# Side-chain edits at the interface between a minibinder and an RND transporter

Target sequence: MSTDTMRHAMTAATQSDSVPKVNGEIRKVDTDTGKITIRHGEIPNLEMPAMTMVFRVASPDILSKVKTGDQVLFTAEKSNGALTVTSIELLPQK

Starting binder sequence: SEYERIARAKTNEIRYLMRRYGLRSGRVQPAFEAFLNNVRMDSSDEALRPTFESVMREIRRAIRAQ

The target was an RND transporter from Pseudomonadota, possibly a single domain of it, and the binder was a helical minibinder of 66 residues. The site centred on a target strand running from Met51 to Arg56. It was flanked by a stretch containing Glu42, Glu47 and Pro49, by Lys35, and by a patch formed from Lys78, Gly81, Ala82 and Leu83. The binder faced this surface with helices 2 and 3.

All structures and changes in binding described here came from computation, and none from experiment. Each variant was made from, and compared with, the best design up to that point, termed the parent. Edits always refer to the binder.

## 1. p.Ser54Ile

Ser54, in helix 3 of the binder, lay against target Met51 and was replaced with isoleucine. The edit was predicted to destabilize the complex and was not kept. No reliable binding arrangement emerged, so any explanation is tentative, but a larger, branched side chain may have fitted poorly so close to the target strand.

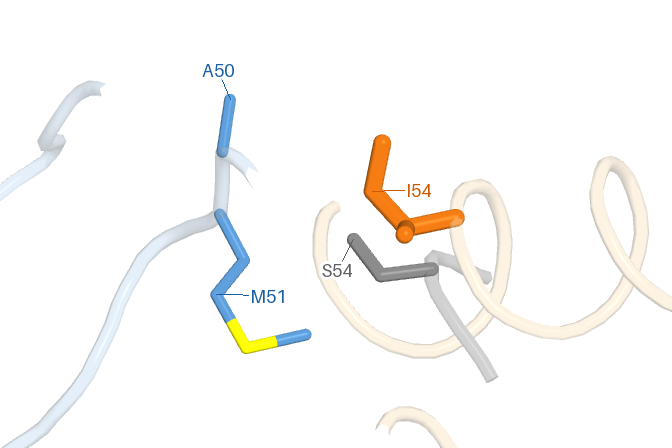
Binder edit p.Ser54Ile beside target Ala50 and Met51, with the old side chain in gray, the new one in orange and target residues in blue. Here and below, any dashes link polar atoms that lie close in one sampled model; the text counts only contacts that most of the models share.

## 2. p.Asn38Ile

In helix 2, binder Asn38 touched target Met53 and Val54 and hydrogen-bonded to the Val54 backbone. Exchanging it for isoleucine gave a large predicted loss, and the parent was retained. The variant could not be placed on the target with confidence. Isoleucine has no polar side-chain group, so it probably left that part of the target backbone without a partner.

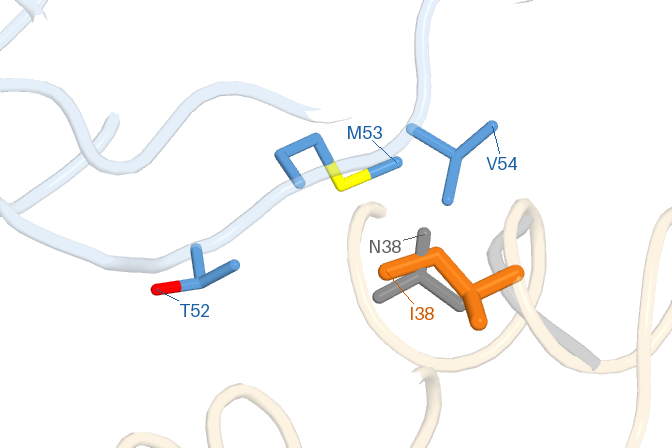
Binder edit p.Asn38Ile, overlaid on the parent's pose, with target Thr52, Met53 and Val54.

## 3. p.Met41Glu

Glutamate replaced binder Met41, which sat at the end of helix 2 against target Lys35, Val54 and Arg56, its backbone hydrogen-bonded to Lys35. Predicted stability was essentially unchanged, and the edit was not carried forward. Glu41 preserved the hydrogen bond and formed salt bridges with target Lys35 and Arg56, while binder Asp42 paired with target Lys28. These ion pairs may only have repaid the cost of drawing charged groups away from water.

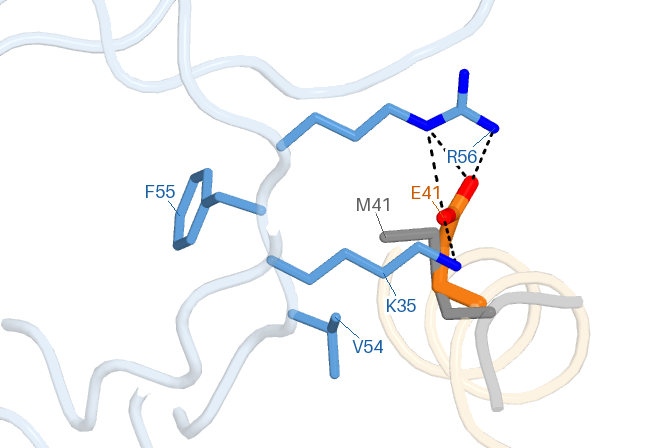
Binder edit p.Met41Glu among target Lys35, Val54, Phe55 and Arg56.

## 4. p.Thr51Tyr

Binder Thr51, in helix 3, rested on target Met51 and hydrogen-bonded to the backbone of target Thr52. Tyrosine here was predicted to destabilize the complex severely, so threonine stayed. The variant's position on the target was uncertain. Although both residues carry a hydroxyl, tyrosine holds it beyond a bulky ring, probably too far out to make the same bond.

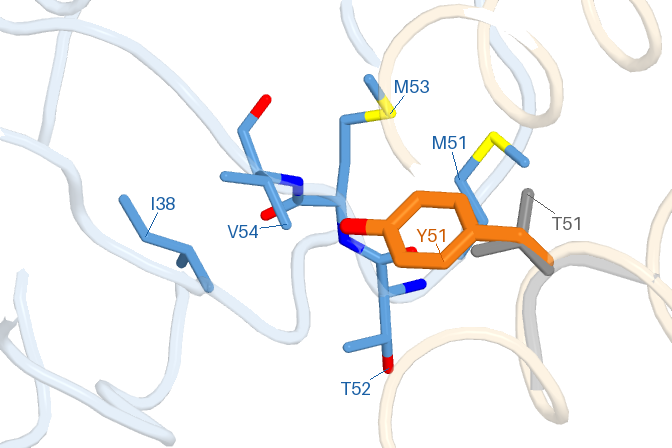
Binder edit p.Thr51Tyr, superposed on the parent's pose, with target Ile38 and Met51 to Val54.

## 5. p.Asn38His

Histidine was substituted for binder Asn38, the neighbour of target Met53 and hydrogen-bond partner of the target Val54 backbone. A large predicted loss followed, and the variant was set aside. No dependable model of the complex was obtained. Histidine can both donate and accept hydrogen bonds, which suggests that polarity was insufficient without the size and geometry of the asparagine amide.

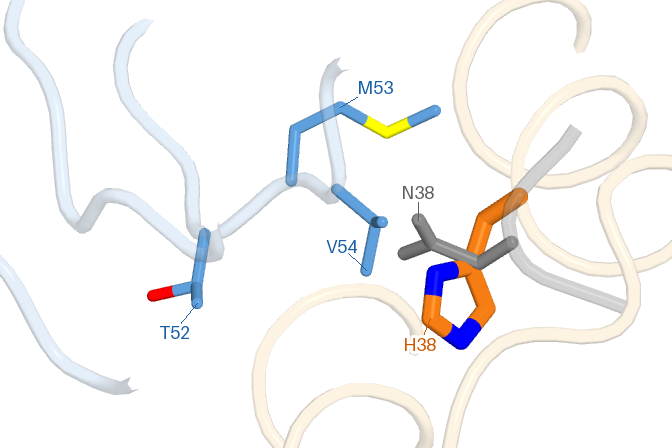
Binder edit p.Asn38His next to target Thr52, Met53 and Val54.

## 6. p.Asp42Thr

Binder Asp42, in the loop between helices 2 and 3, only grazed target Lys35. Its replacement with threonine was predicted to stabilize the complex substantially, and this variant became the parent. Thr42 settled against target Val54. Elsewhere, binder Ala31 met target Met51, and binder Ser54 gained a hydrogen bond to the backbone of target Thr52. Threonine's methyl group plausibly suited the nonpolar valine better than a carboxylate did, helping both helices to seat along the strand.

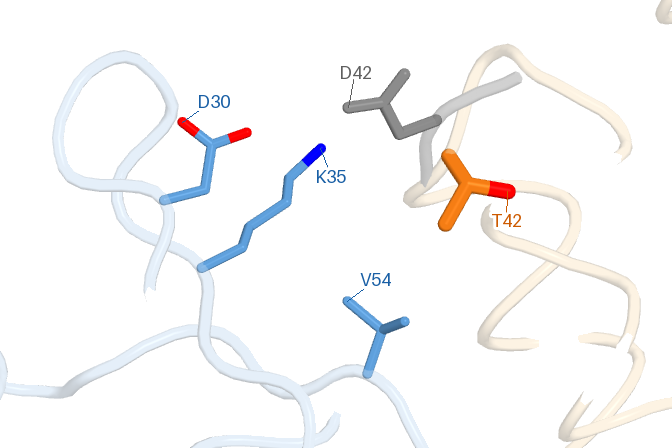
Binder edit p.Asp42Thr with target Asp30, Lys35 and Val54.

## 7. p.Gly26Arg

Arginine was introduced early in helix 2 at binder Gly26, which had no consistent contact with the target. The result was a predicted gain, and the edit joined Thr42 in the parent. Arg26 made only marginal contact with target Glu47, too little to explain the outcome clearly. Longer-range attraction to that glutamate may have contributed, as may arginine's greater tendency to form a helix.

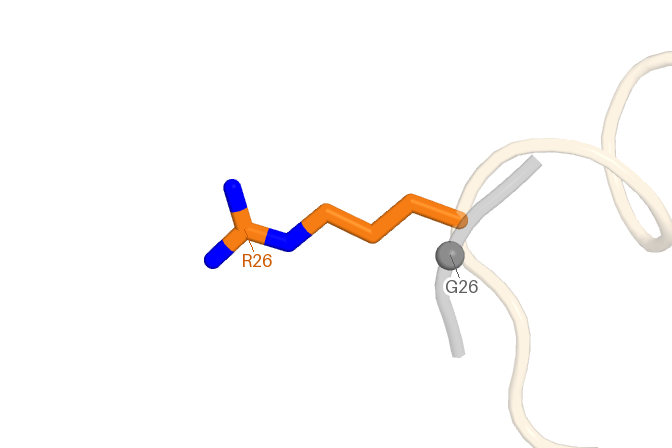
Binder edit p.Gly26Arg, with no target residue near enough to be drawn.

## 8. p.Asn38Arg

This variant placed arginine at binder position 38, where asparagine lay against target Met53 and Val54 and bonded to the latter's backbone. It was predicted to destabilize the complex strongly and was discarded. As with isoleucine and histidine, the binding arrangement could not be resolved. Arginine offers hydrogen-bond donors, but on a chain probably too long for the space that asparagine occupied.

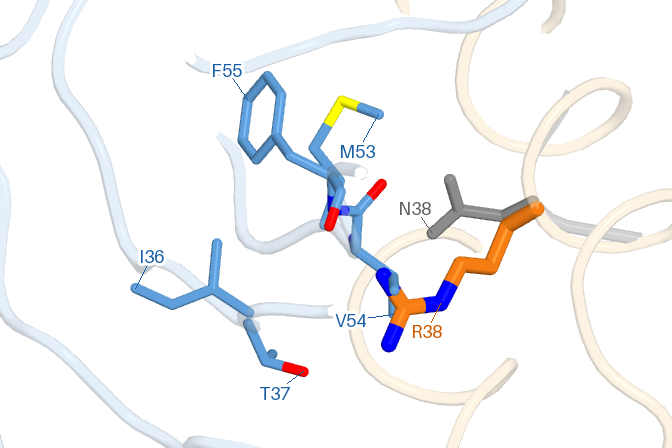
Binder edit p.Asn38Arg, overlaid on the parent's pose, with target Ile36, Thr37 and Met53 to Phe55.

## 9. p.Asn37Asp

In the parent, binder Asn37 of helix 2 hydrogen-bonded to the backbone of target Gly81 and touched target Leu83. Conversion to aspartate produced a large predicted loss, leaving the parent in place. Asp37 still touched Leu83 and formed a salt bridge with target Lys78, but the backbone bond disappeared. The ion pair apparently could not compensate for losing that bond while placing a charge beside a nonpolar residue.

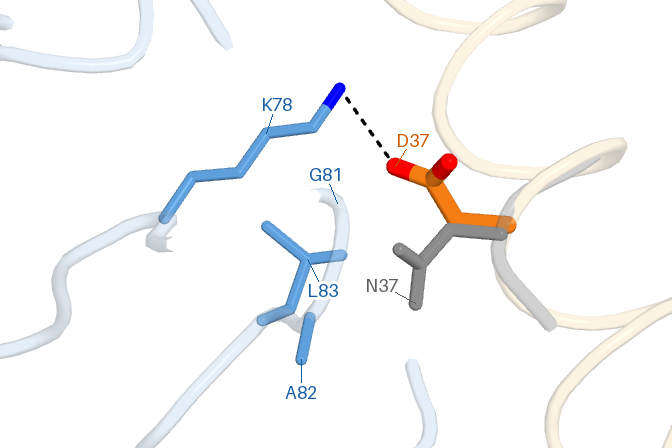
Binder edit p.Asn37Asp facing target Lys78, Gly81, Ala82 and Leu83.

## 10. p.Thr51Met

Methionine replaced binder Thr51, which was hydrogen-bonded to the backbone of target Thr52. The predicted loss was large, and the edit was dropped. The new side chain lay on target Met53 without that bond. Binder Ser54 also lost its bond to Thr52, while binder Ala34 and Thr42 parted from target Met51 and Val54, respectively. Together with the tyrosine variant, this suggested that close approach to the strand depended on a short side chain bearing a hydroxyl.

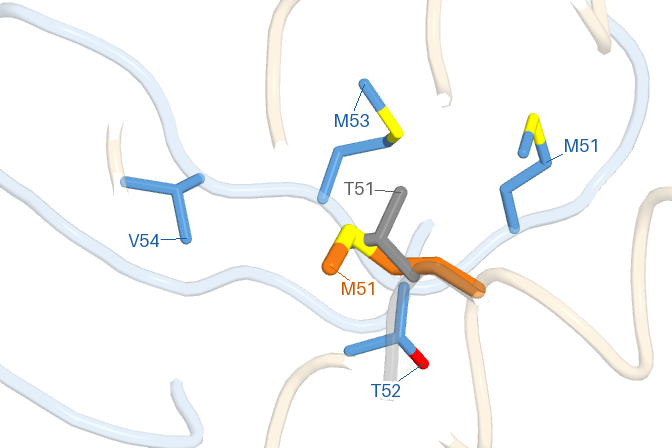
Binder edit p.Thr51Met against target Met51, Thr52, Met53 and Val54.

## 11. p.Asn37Ile

Binder Asn37, which contacted target Leu83 and the backbone of target Gly81, was next changed to isoleucine. This gave a large predicted gain and a new parent. Ile37 gave up the hydrogen bond and nestled against target Lys78 and Leu83. Binder Met41 moved from target Val54 to Ala82 and Leu83, binder Pro30 moved from target Glu47 to Pro49, and binder Arg27 lost its salt bridge with target Glu42. Read alongside the aspartate variant, the result implied that this patch rewarded nonpolar packing, for which lysine's hydrocarbon stem can also serve.

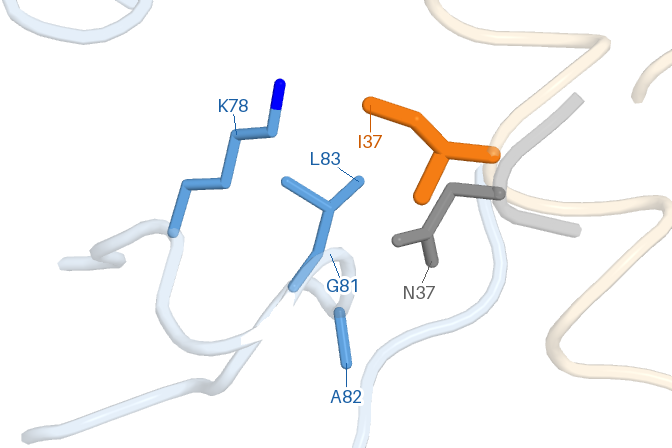
Binder edit p.Asn37Ile facing target Lys78, Gly81, Ala82 and Leu83.

## 12. p.Pro50Gln

Binder Pro50, in helix 3, rested against target Thr52. Glutamine in its place was predicted to destabilize the complex markedly and was not adopted. Gln50 still touched Thr52, but binder Ile37 left target Lys78, binder Ala31 and Glu58 replaced Pro30 against target Pro49, and binder Arg27 paired again with target Glu42. These mixed changes did not readily explain the loss. Proline's rigid ring may have maintained a local shape that suited the strand.

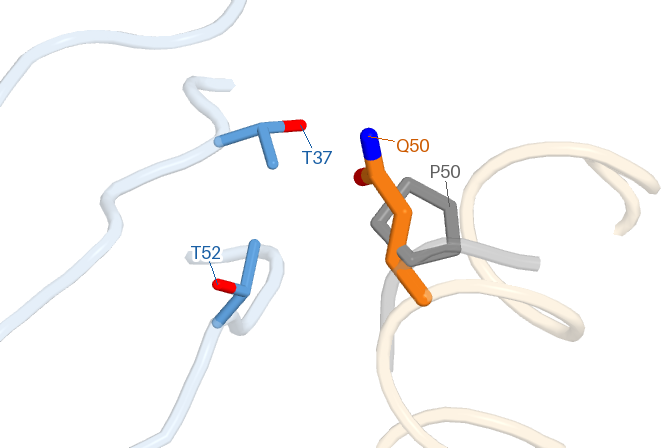
Binder edit p.Pro50Gln near target Thr37 and Thr52.

## 13. p.Pro30Lys

Lysine was substituted for binder Pro30, a helix 2 residue lying against target Pro49. The edit was predicted to stabilize the complex and was carried forward. Lys30 lay along target Glu47 and formed a salt bridge with it. Binder Arg26 also paired with Glu47, binder Arg27 paired with target Glu42, and binder Ile37 reached target Ala82. Charge complementarity with this acidic edge was the likely cause, although removing a proline from the helix may also have helped.

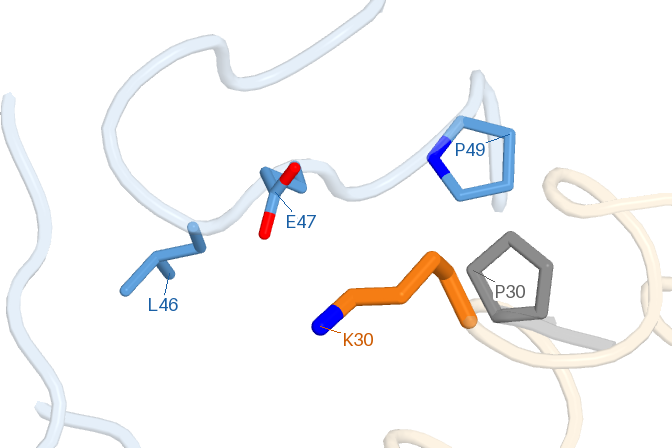
Binder edit p.Pro30Lys beside target Leu46, Glu47 and Pro49.

## 14. p.Lys30Glu

Binder Lys30, now salt-bridged to target Glu47, was changed to glutamate. A large predicted loss resulted, and lysine was retained. No trustworthy placement of the binder was found. Repulsion from Glu47 is the simplest inference, and since glutamate is readily accommodated in helices, the benefit of lysine was unlikely to reflect helix formation alone.

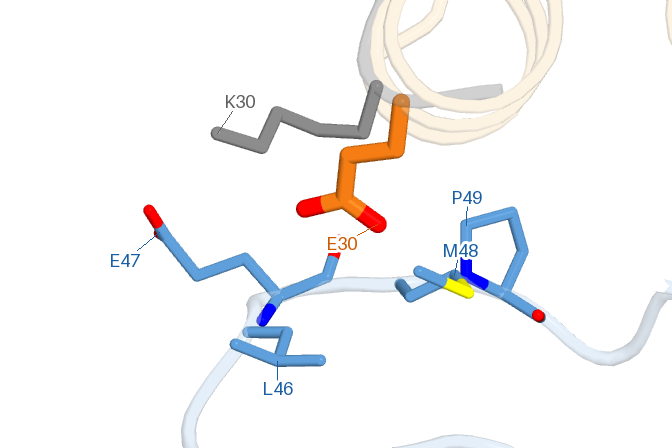
Binder edit p.Lys30Glu, superposed on the parent's pose, with target Leu46 to Pro49.

## 15. p.Ser54Phe

Phenylalanine replaced binder Ser54, which by this stage touched target Met51 and hydrogen-bonded to the backbone of target Thr52. The edit was predicted to destabilize the complex greatly, and the parent stood. The ring contacted target Pro49 and Met51, but the hydrogen bond was gone. Binder Arg27, Ala31 and Ala34 also lost their respective contacts with target Glu42, Met51 and Met48. As with isoleucine here, added nonpolar bulk probably interfered with a close fit.

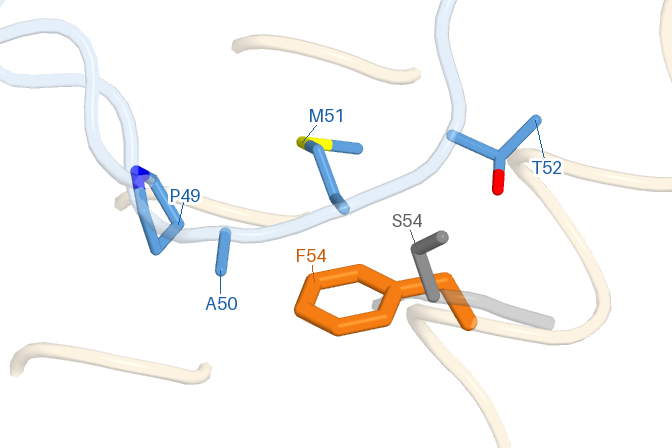
Binder edit p.Ser54Phe with target Pro49, Ala50, Met51 and Thr52.

## 16. p.Arg40Lys

Binder Arg40, in helix 2, just brushed target Gly81 and was exchanged for lysine. There was no appreciable predicted gain or loss, so arginine remained. Lys40 made no persistent contact with the target, consistent with a peripheral position at which either basic residue contributed little.

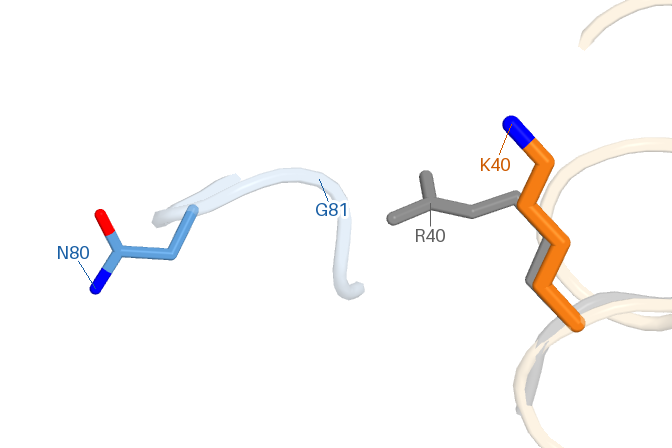
Binder edit p.Arg40Lys near target Asn80 and Gly81.

## 17. p.Lys30Arg

Arginine took the place of binder Lys30, the salt-bridge partner of target Glu47. The edit was predicted to be roughly neutral, and the parent kept lysine. Arg30 reproduced both the packing and the salt bridge with Glu47. Set against proline and glutamate, this suggested that positive charge mattered more than the particular group carrying it.

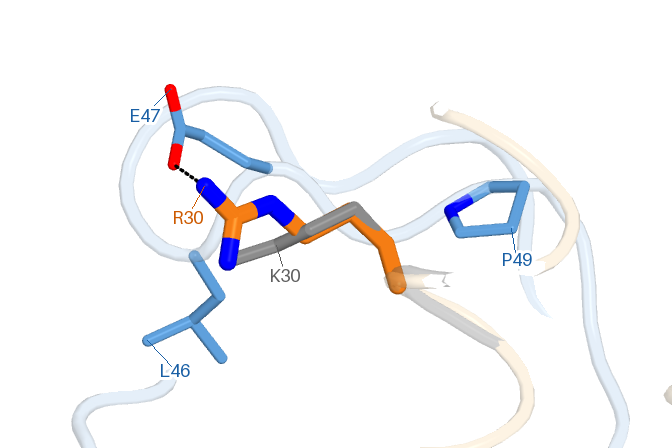
Binder edit p.Lys30Arg beside target Leu46, Glu47 and Pro49.

## 18. p.Glu46Tyr

Binder Glu46, in helix 3, had no regular partner on the target. Changing it to tyrosine left predicted stability about the same, and the edit was not taken up. Tyr46 only skimmed target Lys28, so the ring presumably lay too far outside the interface to bury useful surface.

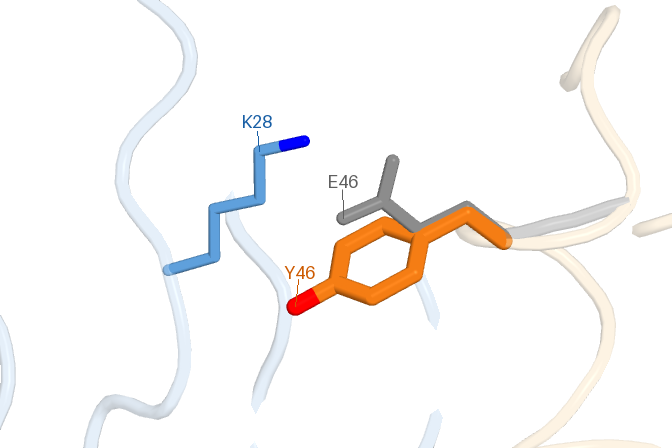
Binder edit p.Glu46Tyr near target Lys28.

## 19. p.Ile37Pro

Proline was introduced at binder Ile37, which sat against target Lys78, Ala82 and Leu83. The variant showed a large predicted loss and was rejected. Pro37 had no lasting target contact, the binder shifted position, and binder Met41 separated from target Ala82 and Leu83. Proline lacks both isoleucine's reach and a backbone amide hydrogen, so it probably left the patch uncovered while also distorting helix 2.

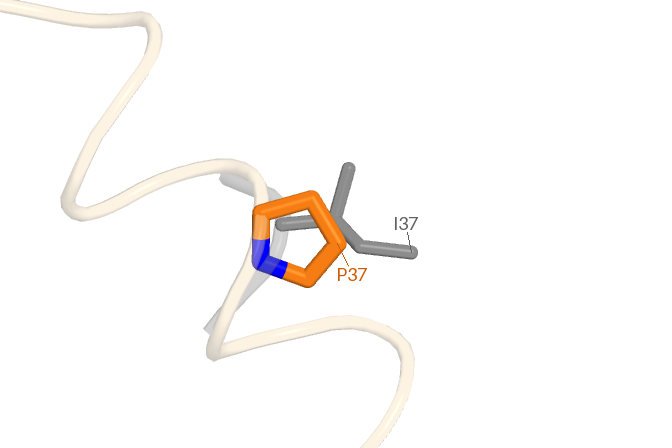
Binder edit p.Ile37Pro, with the parent overlaid on the variant's pose and no target residue near enough to be drawn.

## The final design and the preferences of the site

The best design overall carried p.Gly26Arg + p.Pro30Lys + p.Asn37Ile + p.Asp42Thr. It showed a large predicted gain over the starting binder, and its interface was modelled with confidence.

Final binder sequence: SEYERIARAKTNEIRYLMRRYGLRSRRVQKAFEAFLINVRMTSSDEALRPTFESVMREIRRAIRAQ

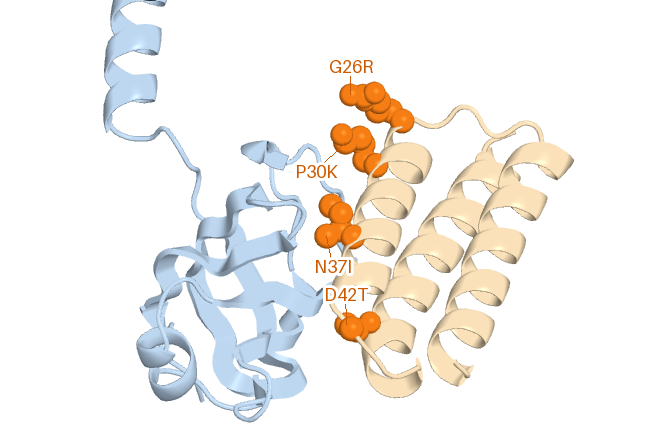
The whole final complex, with the target in pale blue, the binder in pale orange and side chains that differ from the start as orange spheres.

At the centre of the site, the predictions favored short polar side chains that hydrogen-bond to the target's strand backbone: binder Asn38 to target Val54, and binder Thr51 and Ser54 to target Thr52. Every replacement tried at these positions, each bulkier than the original, brought a predicted loss. Binder Pro50 was preferred to glutamine. Binder Ala31 and Ala34 fitted against the target's methionines, although neither was varied.

Beside that centre, the largest predicted gains came from nonpolar contact, with binder Ile37 on target Lys78, Ala82 and Leu83, and binder Thr42 on target Val54. At the acidic edge formed by target Glu42 and Glu47, which binder Arg27 also reached, the predictions favored arginine at binder position 26 and either lysine or arginine at 30. The single edits tried at binder positions 40, 41 and 46 made little difference.

The predictions thus favored a binder that keeps its compact backbone-bonding residues, covers the neighbouring nonpolar surfaces and presents positive charge to the acidic edge, while avoiding bulk at positions 38, 51 and 54, negative charge at 30 and 37, and proline at 37.